The target is a nucleotidyltransferase domain protein from Moorella.

Target sequence: MMAAKDLAIARKVKERLTGKIPLYEVRLFGSRARGQASPDSDLDLYLETGPLSREQKRLISEVAWEVGFENDVVIVPLAVNRNEALNGPFSISPLYRSIKKEGIKV

Starting nanobody, numbered sequentially along the chain: QVQLVESGGGLVQAEGSLRLSCLVSGDIGSTYFLGWYRQAPGKQREFVARINSLDNTRYADSVRGRFTISKDNSKKTLYLQMGSLQPEDTAVYYCRLNSPSSYWGQGTQVTVSS

Predicted complex (target, then binder):
């Protein structure tokens, strides 16, 4: 089971990005969402977004780094455009299916 | 450019000790994580230990009490002191830097015989 601390960390990333990028959905996924991670493994975070500028992509990386360092965890953001997530090759990938099946909505 | 070069791997008998080194070159900034990961044959790469720029350390449960991570800022070197080694510790060990980009070394083989 996922620790409450991981969800709180993920919410901090969501909060700092809300209103600054076209952000539709945030999910915690990977081993932490499955309850199979070591306590200090990476925190994988799915971000479903609208079109992103270069500056917005940089902001995602900066926020993930800042929140991660503040909480002594490496946050690995995966930003996916909603159209690609729904209609592109990613939509049928094992990774996308795992994110939607096992990922924890933030 | 950031480069990470591991050394110190080898063949060691069970219950033995080994010290891995990772020479870090390039500008890595003031906030970072340095860590060790390992990958056994047929398995996915797994976390072993991590130290951040403020010297906070973390360990995987499987190595806690047996392994010690440390760094020497003057030598730009990350260390992993491995004690009480078991055959299950056999793997390629990788050095990793996050700052904020992720960088990996080439790996060094550790083989623990019974």
């Amino acid at each position: 089971m996922m620790a409450a601390k991981d969800l709180a960390i993920a919410r901090k990333v969501k909060e700092r990005l809300t209103g600054k990028i076209p952000l539709y959905e945030v999910r915690l996924f990977g081993s932490r969402a499955r309850g199979q991670a070591s306590p200090d493994s990476d925190l994988d975070l799915y971000l479903e977004t609208g079109p992103l500028s270069r500056e917005q992509k940089r902001l995602i990386s900066e926020v993930a780094w800042e929140v991660g360092f503040e909480n002594d965890v490496v946050i690995v953001p995966l930003a996916v455009n909603r159209n690609e997530a729904l209609n592109g090759p990613f939509s049928i990938s094992p990774l996308y299916r795992s994110i939607k099946k096992e990922g924890i909505k933030v | 450019q950031v480069q990470l070069v591991e050394s110190g791997g080898g063949l060691v008998q069970a219950e033995g000790s080994l010290r891995l080194s990772c020479l870090v070159s390039g500008d890595i900034g003031s906030t970072y994580f340095l860590g060790w990961y390992r990958q056994a044959p047929g398995k996915q790469r797994e976390f072993v230990a991590r130290i951040n720029s403020l010297d906070n350390t973390r360990y995987a449960d499987s190595v806690r009490g047996r392994f010690t991570i440390s760094k020497d800022n003057s030598k730009k070197t990350l260390y992993l002191q491995m004690g009480s080694l078991q055959p299950e510790d056999t793997a390629v060990y990788y050095c990793r830097l996050n700052s904020p980009s992720s960088y990996w070394g080439q790996g060094t083989q550790v083989t623990v015989s019974s």

All structures and binding outcomes here were computed, and none was measured in an assay.

## Mutant 1: p.Ser53Trp

The p.Ser53Trp mutation was expected to weaken the complex greatly compared with the starting design, the first reference. Ser53, in the binder's CDR2, only grazed target Phe69. The mutant could not be placed reliably, so a lack of room for the large indole is only a guess.

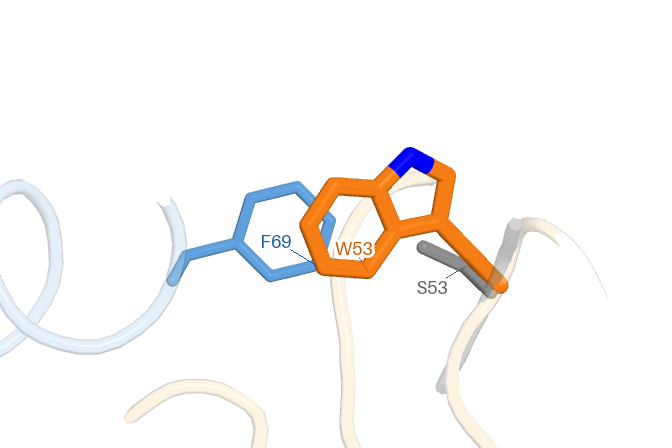
The p.Ser53Trp mutant laid onto the reference pose, with the old side chain gray, the new one orange and target Phe69 blue. Dashes in these pictures mark polar contacts in a single prediction; the discussion ignores those that don't recur across predictions.

## Mutant 2: p.Ser53Val

Versus the reference, p.Ser53Val was predicted to be the weaker binder. Its position on the target was also uncertain. Valine cost less than tryptophan, which suggests that this spot near target Phe69 prefers something small or polar.

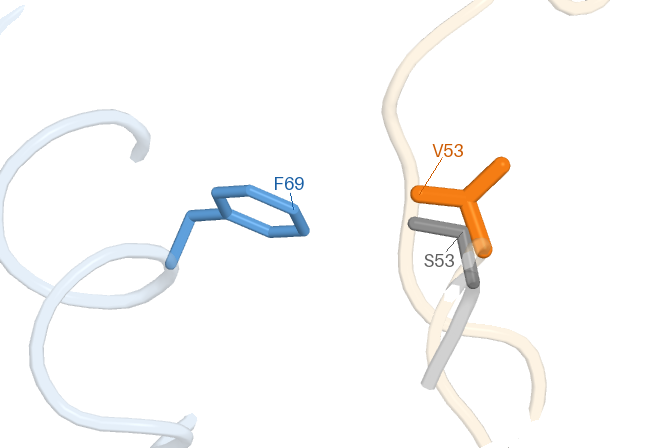
Close-up of p.Ser53Val with target Phe69.

## Mutant 3: p.Tyr32Phe/p.Ser99Leu

With p.Tyr32Phe/p.Ser99Leu, the complex was predicted to form more readily, and this became the reference. Both mutations removed a hydroxyl and increased hydrophobicity. Before and after, CDR1 residue 32 brushed target Trp65 and Phe69, and CDR3 residue 99 brushed Trp65. Elsewhere, binder Phe47 gained contact with target Ser41, while binder Arg50 lost its salt bridge to target Asp72. These shifts did not clearly explain the gain, and neither mutation can take sole credit.

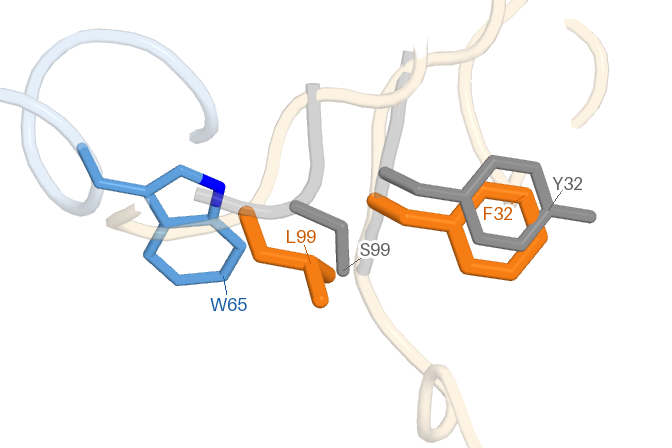
Close-up of p.Tyr32Phe/p.Ser99Leu with target Trp65.

## Mutant 4: p.Phe32Met

Next came p.Phe32Met. It badly hurt predicted binding and left no dependable pose. Since binder Phe32 had only skimmed target Trp65 and Phe69, its ring may have supported the shape of CDR1 in a way that flexible methionine could not.

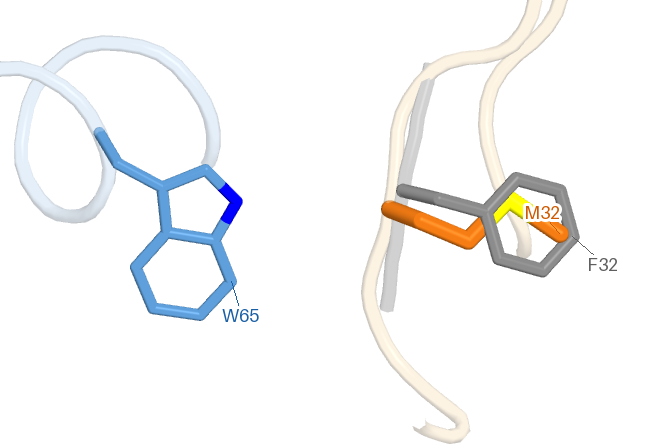
Close-up of p.Phe32Met with target Trp65.

## Mutant 5: p.Arg50Lys

The p.Arg50Lys mutant was computed to be strongly affinity-lowering. In CDR2, Arg50 had hydrogen-bonded to the backbone of target Asp40 and Asp72 and rested against Val74. Lysine kept the charge but gave no settled pose, perhaps because its single amine could not span both backbone sites like arginine's broad guanidinium.

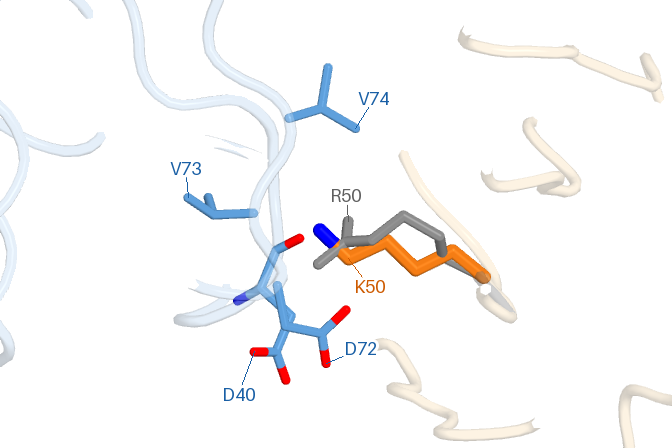
The p.Arg50Lys mutant laid onto the reference pose, with target Asp40, Asp72, Val73 and Val74.

## Mutant 6: p.Asn52Tyr

Once p.Asn52Tyr was in the sequence, predicted affinity was much lower. Asn52 in CDR2 had made a hydrogen bond to target Asp72. Tyrosine probably reached too far to replace that compact amide, though the mutant's placement was too uncertain to check.

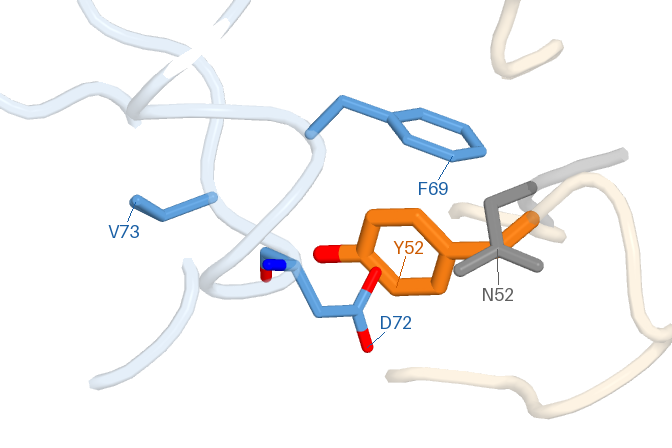
The p.Asn52Tyr mutant laid onto the reference pose, with target Phe69, Asp72 and Val73.

## Mutant 7: p.Asn98Lys

The p.Asn98Lys mutation was expected to weaken the complex. This CDR3 position kept its contact with target Val74. Binder Arg50 regained its salt bridge to target Asp72, and binder Arg58 added a hydrogen bond to that residue's backbone. However, binder Phe33 lost contact with target Gly68 and Val73, and binder Tyr37 lost its hydrogen bond to target Asp42. The long, charged side chain may have shifted the interface at a net cost.

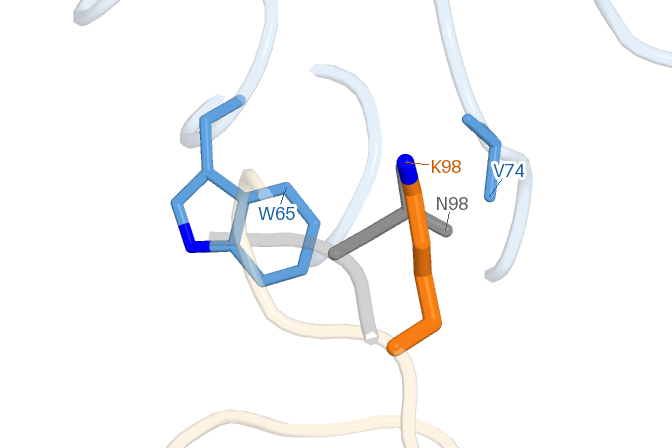
Close-up of p.Asn98Lys with target Trp65 and Val74.

## Mutant 8: p.Phe33Arg

Against the reference, p.Phe33Arg was modelled as a far weaker binder. Phe33 in CDR1 had nestled against target Gly68, Phe69, Asp72, Val73 and Val74. Arginine yielded no trustworthy pose, plausibly because burying a charge on this mostly nonpolar patch was costly.

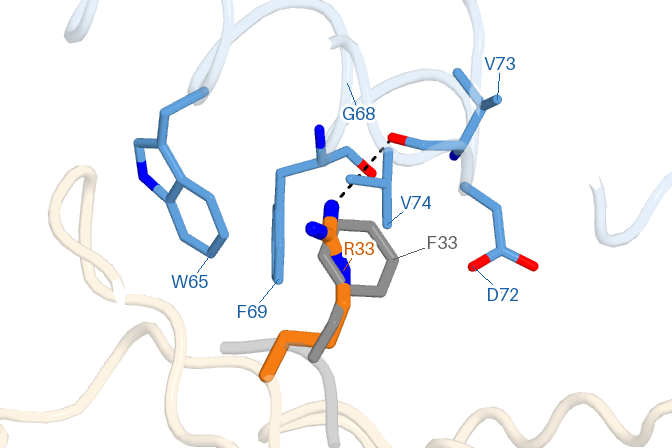
Close-up of p.Phe33Arg with target Trp65, Gly68, Phe69, Asp72, Val73 and Val74.

## Mutant 9: p.Phe32Leu/p.Pro100Thr

With p.Phe32Leu/p.Pro100Thr, the complex was predicted to form much less readily, and its geometry was unresolved. The binder gave up both the ring at 32 and the rigid CDR3 proline that had leaned on target Trp65. Either loss could have loosened a loop, but their effects could not be separated.

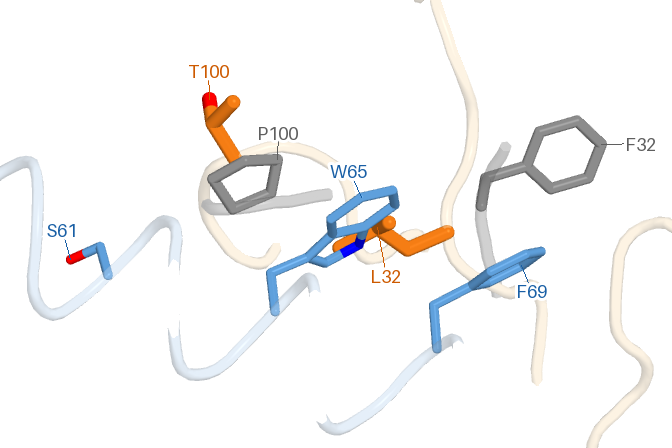
The p.Phe32Leu/p.Pro100Thr mutant laid onto the reference pose, with target Ser61, Trp65 and Phe69.

## Mutant 10: p.Thr31Val

Consider p.Thr31Val. It hurt predicted binding severely, leaving no convincing placement. Thr31 in CDR1 had sat against target Phe69. Valine has nearly the same shape, which points to the missing hydroxyl. Thr31 had hydrogen-bonded to target Trp65 in the starting design, but not in the reference, so that explanation is tentative.

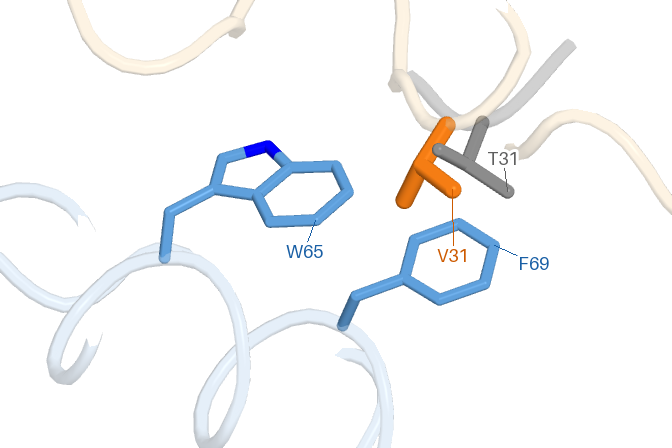
The p.Thr31Val mutant laid onto the reference pose, with target Trp65 and Phe69.

## Mutant 11: p.Tyr59Lys/p.Arg96Val

The p.Tyr59Lys/p.Arg96Val mutant was computed to be sharply affinity-lowering and could not be positioned reliably. Tyr59 in CDR2 had only brushed target Ser38 and Asp40, whereas Arg96 in CDR3 had formed a salt bridge with target Asp42. Losing that charge pair is a plausible cause, but neither mutation was tried alone.

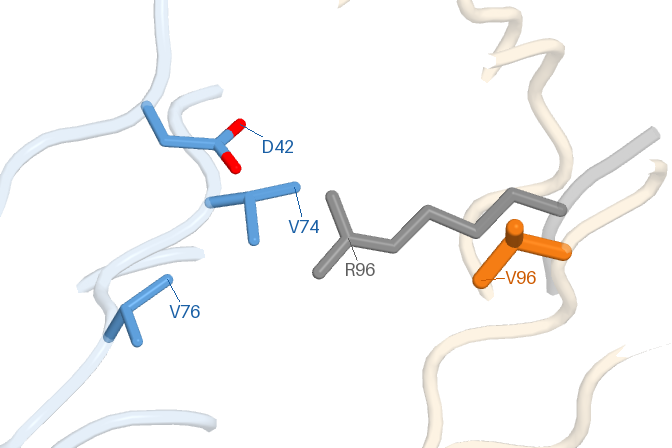
Close-up of p.Arg96Val with target Asp42, Val74 and Val76.

## Mutant 12: p.Phe32Tyr/p.Phe33Met

Once p.Phe32Tyr/p.Phe33Met was in place, predicted affinity was about the same, and the reference was kept. Binder Tyr32 grazed target Trp65 and Phe69 as phenylalanine had. Binder Met33 retained contact with target Phe69, Val73 and Val74, trading Gly68 and Asp72 for Trp65, while binder Pro100 picked up target Glu62. Methionine seemed a workable hydrophobic substitute, at least beside Tyr32.

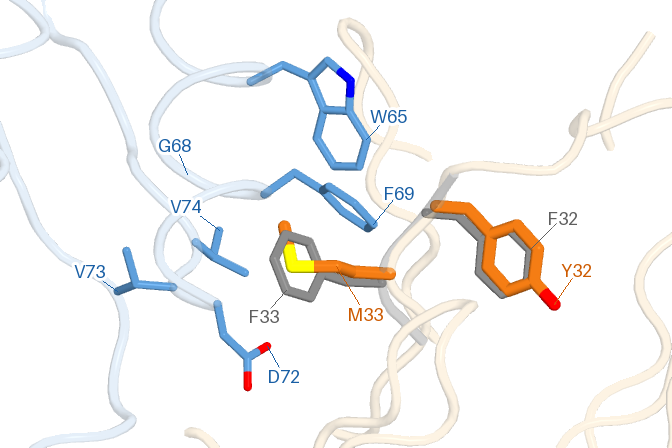
Close-up of p.Phe32Tyr/p.Phe33Met with target Trp65, Gly68, Phe69, Asp72, Val73 and Val74.

## Mutant 13: p.Phe33Trp

The p.Phe33Trp mutation was expected to weaken the complex greatly, and no clear binding mode emerged. Given that phenylalanine and methionine both fitted against target Phe69, Val73 and Val74, tryptophan was probably too bulky.

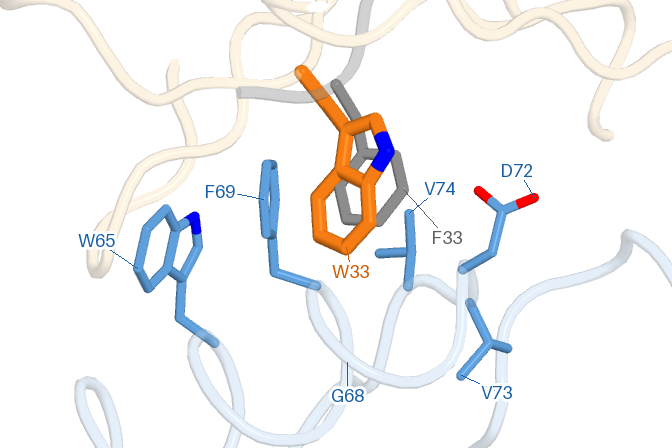
Close-up of p.Phe33Trp with target Trp65, Gly68, Phe69, Asp72, Val73 and Val74.

## Mutant 14: p.Leu99His

Versus the reference, p.Leu99His was predicted to be a much weaker binder. Both side chains only skimmed target Trp65, yet binder Phe47 lost contact with target Ser41, and binder Leu54 with target Phe69. The effect was presumably indirect, with the polar ring altering how CDR3 seated the binder.

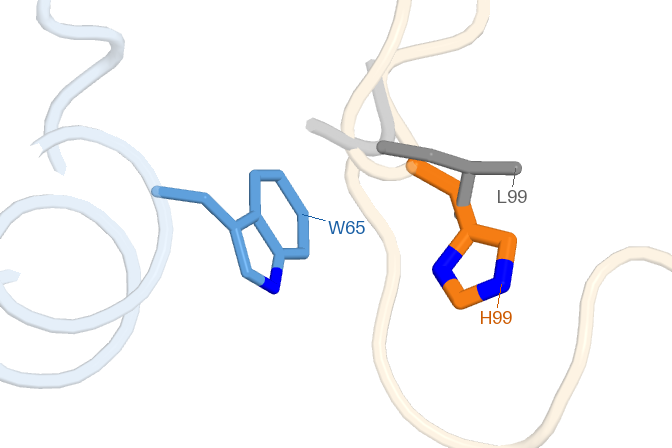
Close-up of p.Leu99His with target Trp65.

## Mutant 15: p.Asn98Gln

With p.Asn98Gln, the complex was predicted to form more readily, making this the new reference. Binder Gln98 still lay against target Val74, and its backbone now hydrogen-bonded to target Trp65. Binder Asn52 also gained contact with target Phe69. One extra methylene may have let the loop settle better while keeping the neutral amide that lysine lacked.

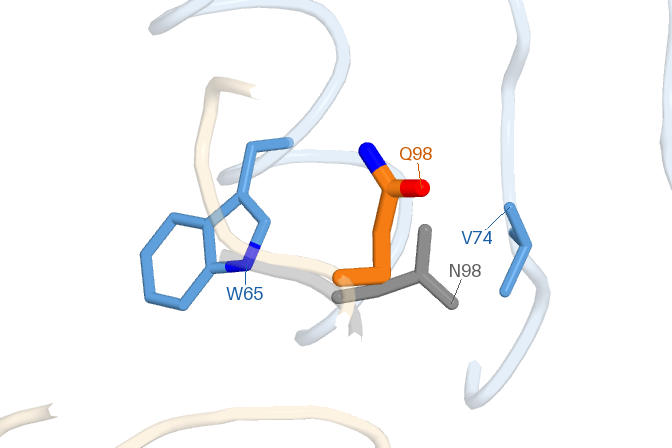
Close-up of p.Asn98Gln with target Trp65 and Val74.

## Mutant 16: p.Phe32Gly

Now take p.Phe32Gly. It greatly hurt predicted binding and was not kept. Binder Gly32 still grazed target Trp65 but no longer reached Phe69, and binder Thr31, Asn52 and Leu54 all lost their packing against that same target residue. This fitted the idea that the ring at 32 organizes its neighbours.

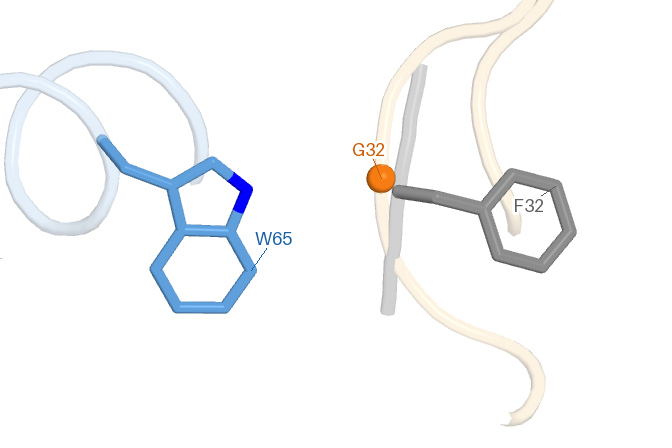
Close-up of p.Phe32Gly with target Trp65.

## The resulting design

The best design was mutant 15, carrying p.Tyr32Phe/p.Asn98Gln/p.Ser99Leu. It was predicted to bind far better than the start, with moderate confidence in the modelled interface.

Final sequence: QVQLVESGGGLVQAEGSLRLSCLVSGDIGSTFFLGWYRQAPGKQREFVARINSLDNTRYADSVRGRFTISKDNSKKTLYLQMGSLQPEDTAVYYCRLQLPSSYWGQGTQVTVSS

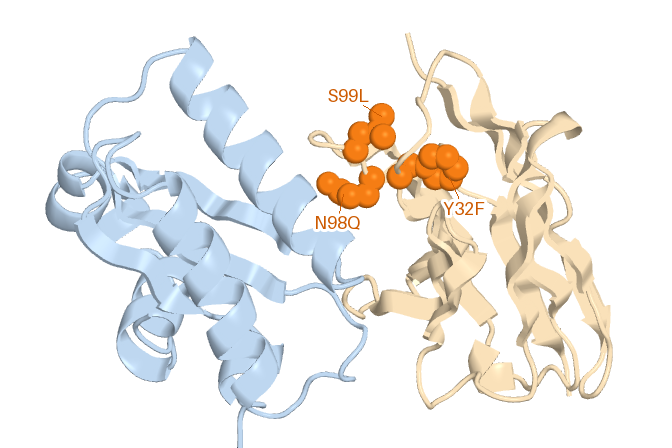
The whole final complex, with the target pale blue, the binder pale orange and side chains that differ from the start as orange spheres.

## What this target wants

On the target's nonpolar patch of Trp65, Phe69, Val73 and Val74, the predictions favored a medium-sized hydrophobic residue at binder position 33, surrounded by Thr31, Leu54, a neutral Gln98 and Pro100. They also favored an aromatic ring at 32, leucine over histidine at 99 and a small serine at 53, although these made little direct contact.

Opposite target Asp40, Asp42 and Asp72, the favored design offered hydrogen bonds from Tyr37, Arg50 and Asn52, salt bridges from Arg58 and Arg96, and packing from Phe47. Binder positions 37, 47, 54 and 58 were never mutated, so their roles rest on modelled contacts alone.

In the binder, the predictions argued against extra bulk at 33, 52 or 53, positive charge at 33 or 98, and removing the ring at 32. Even the conservative swaps p.Thr31Val and p.Arg50Lys were strongly disfavored.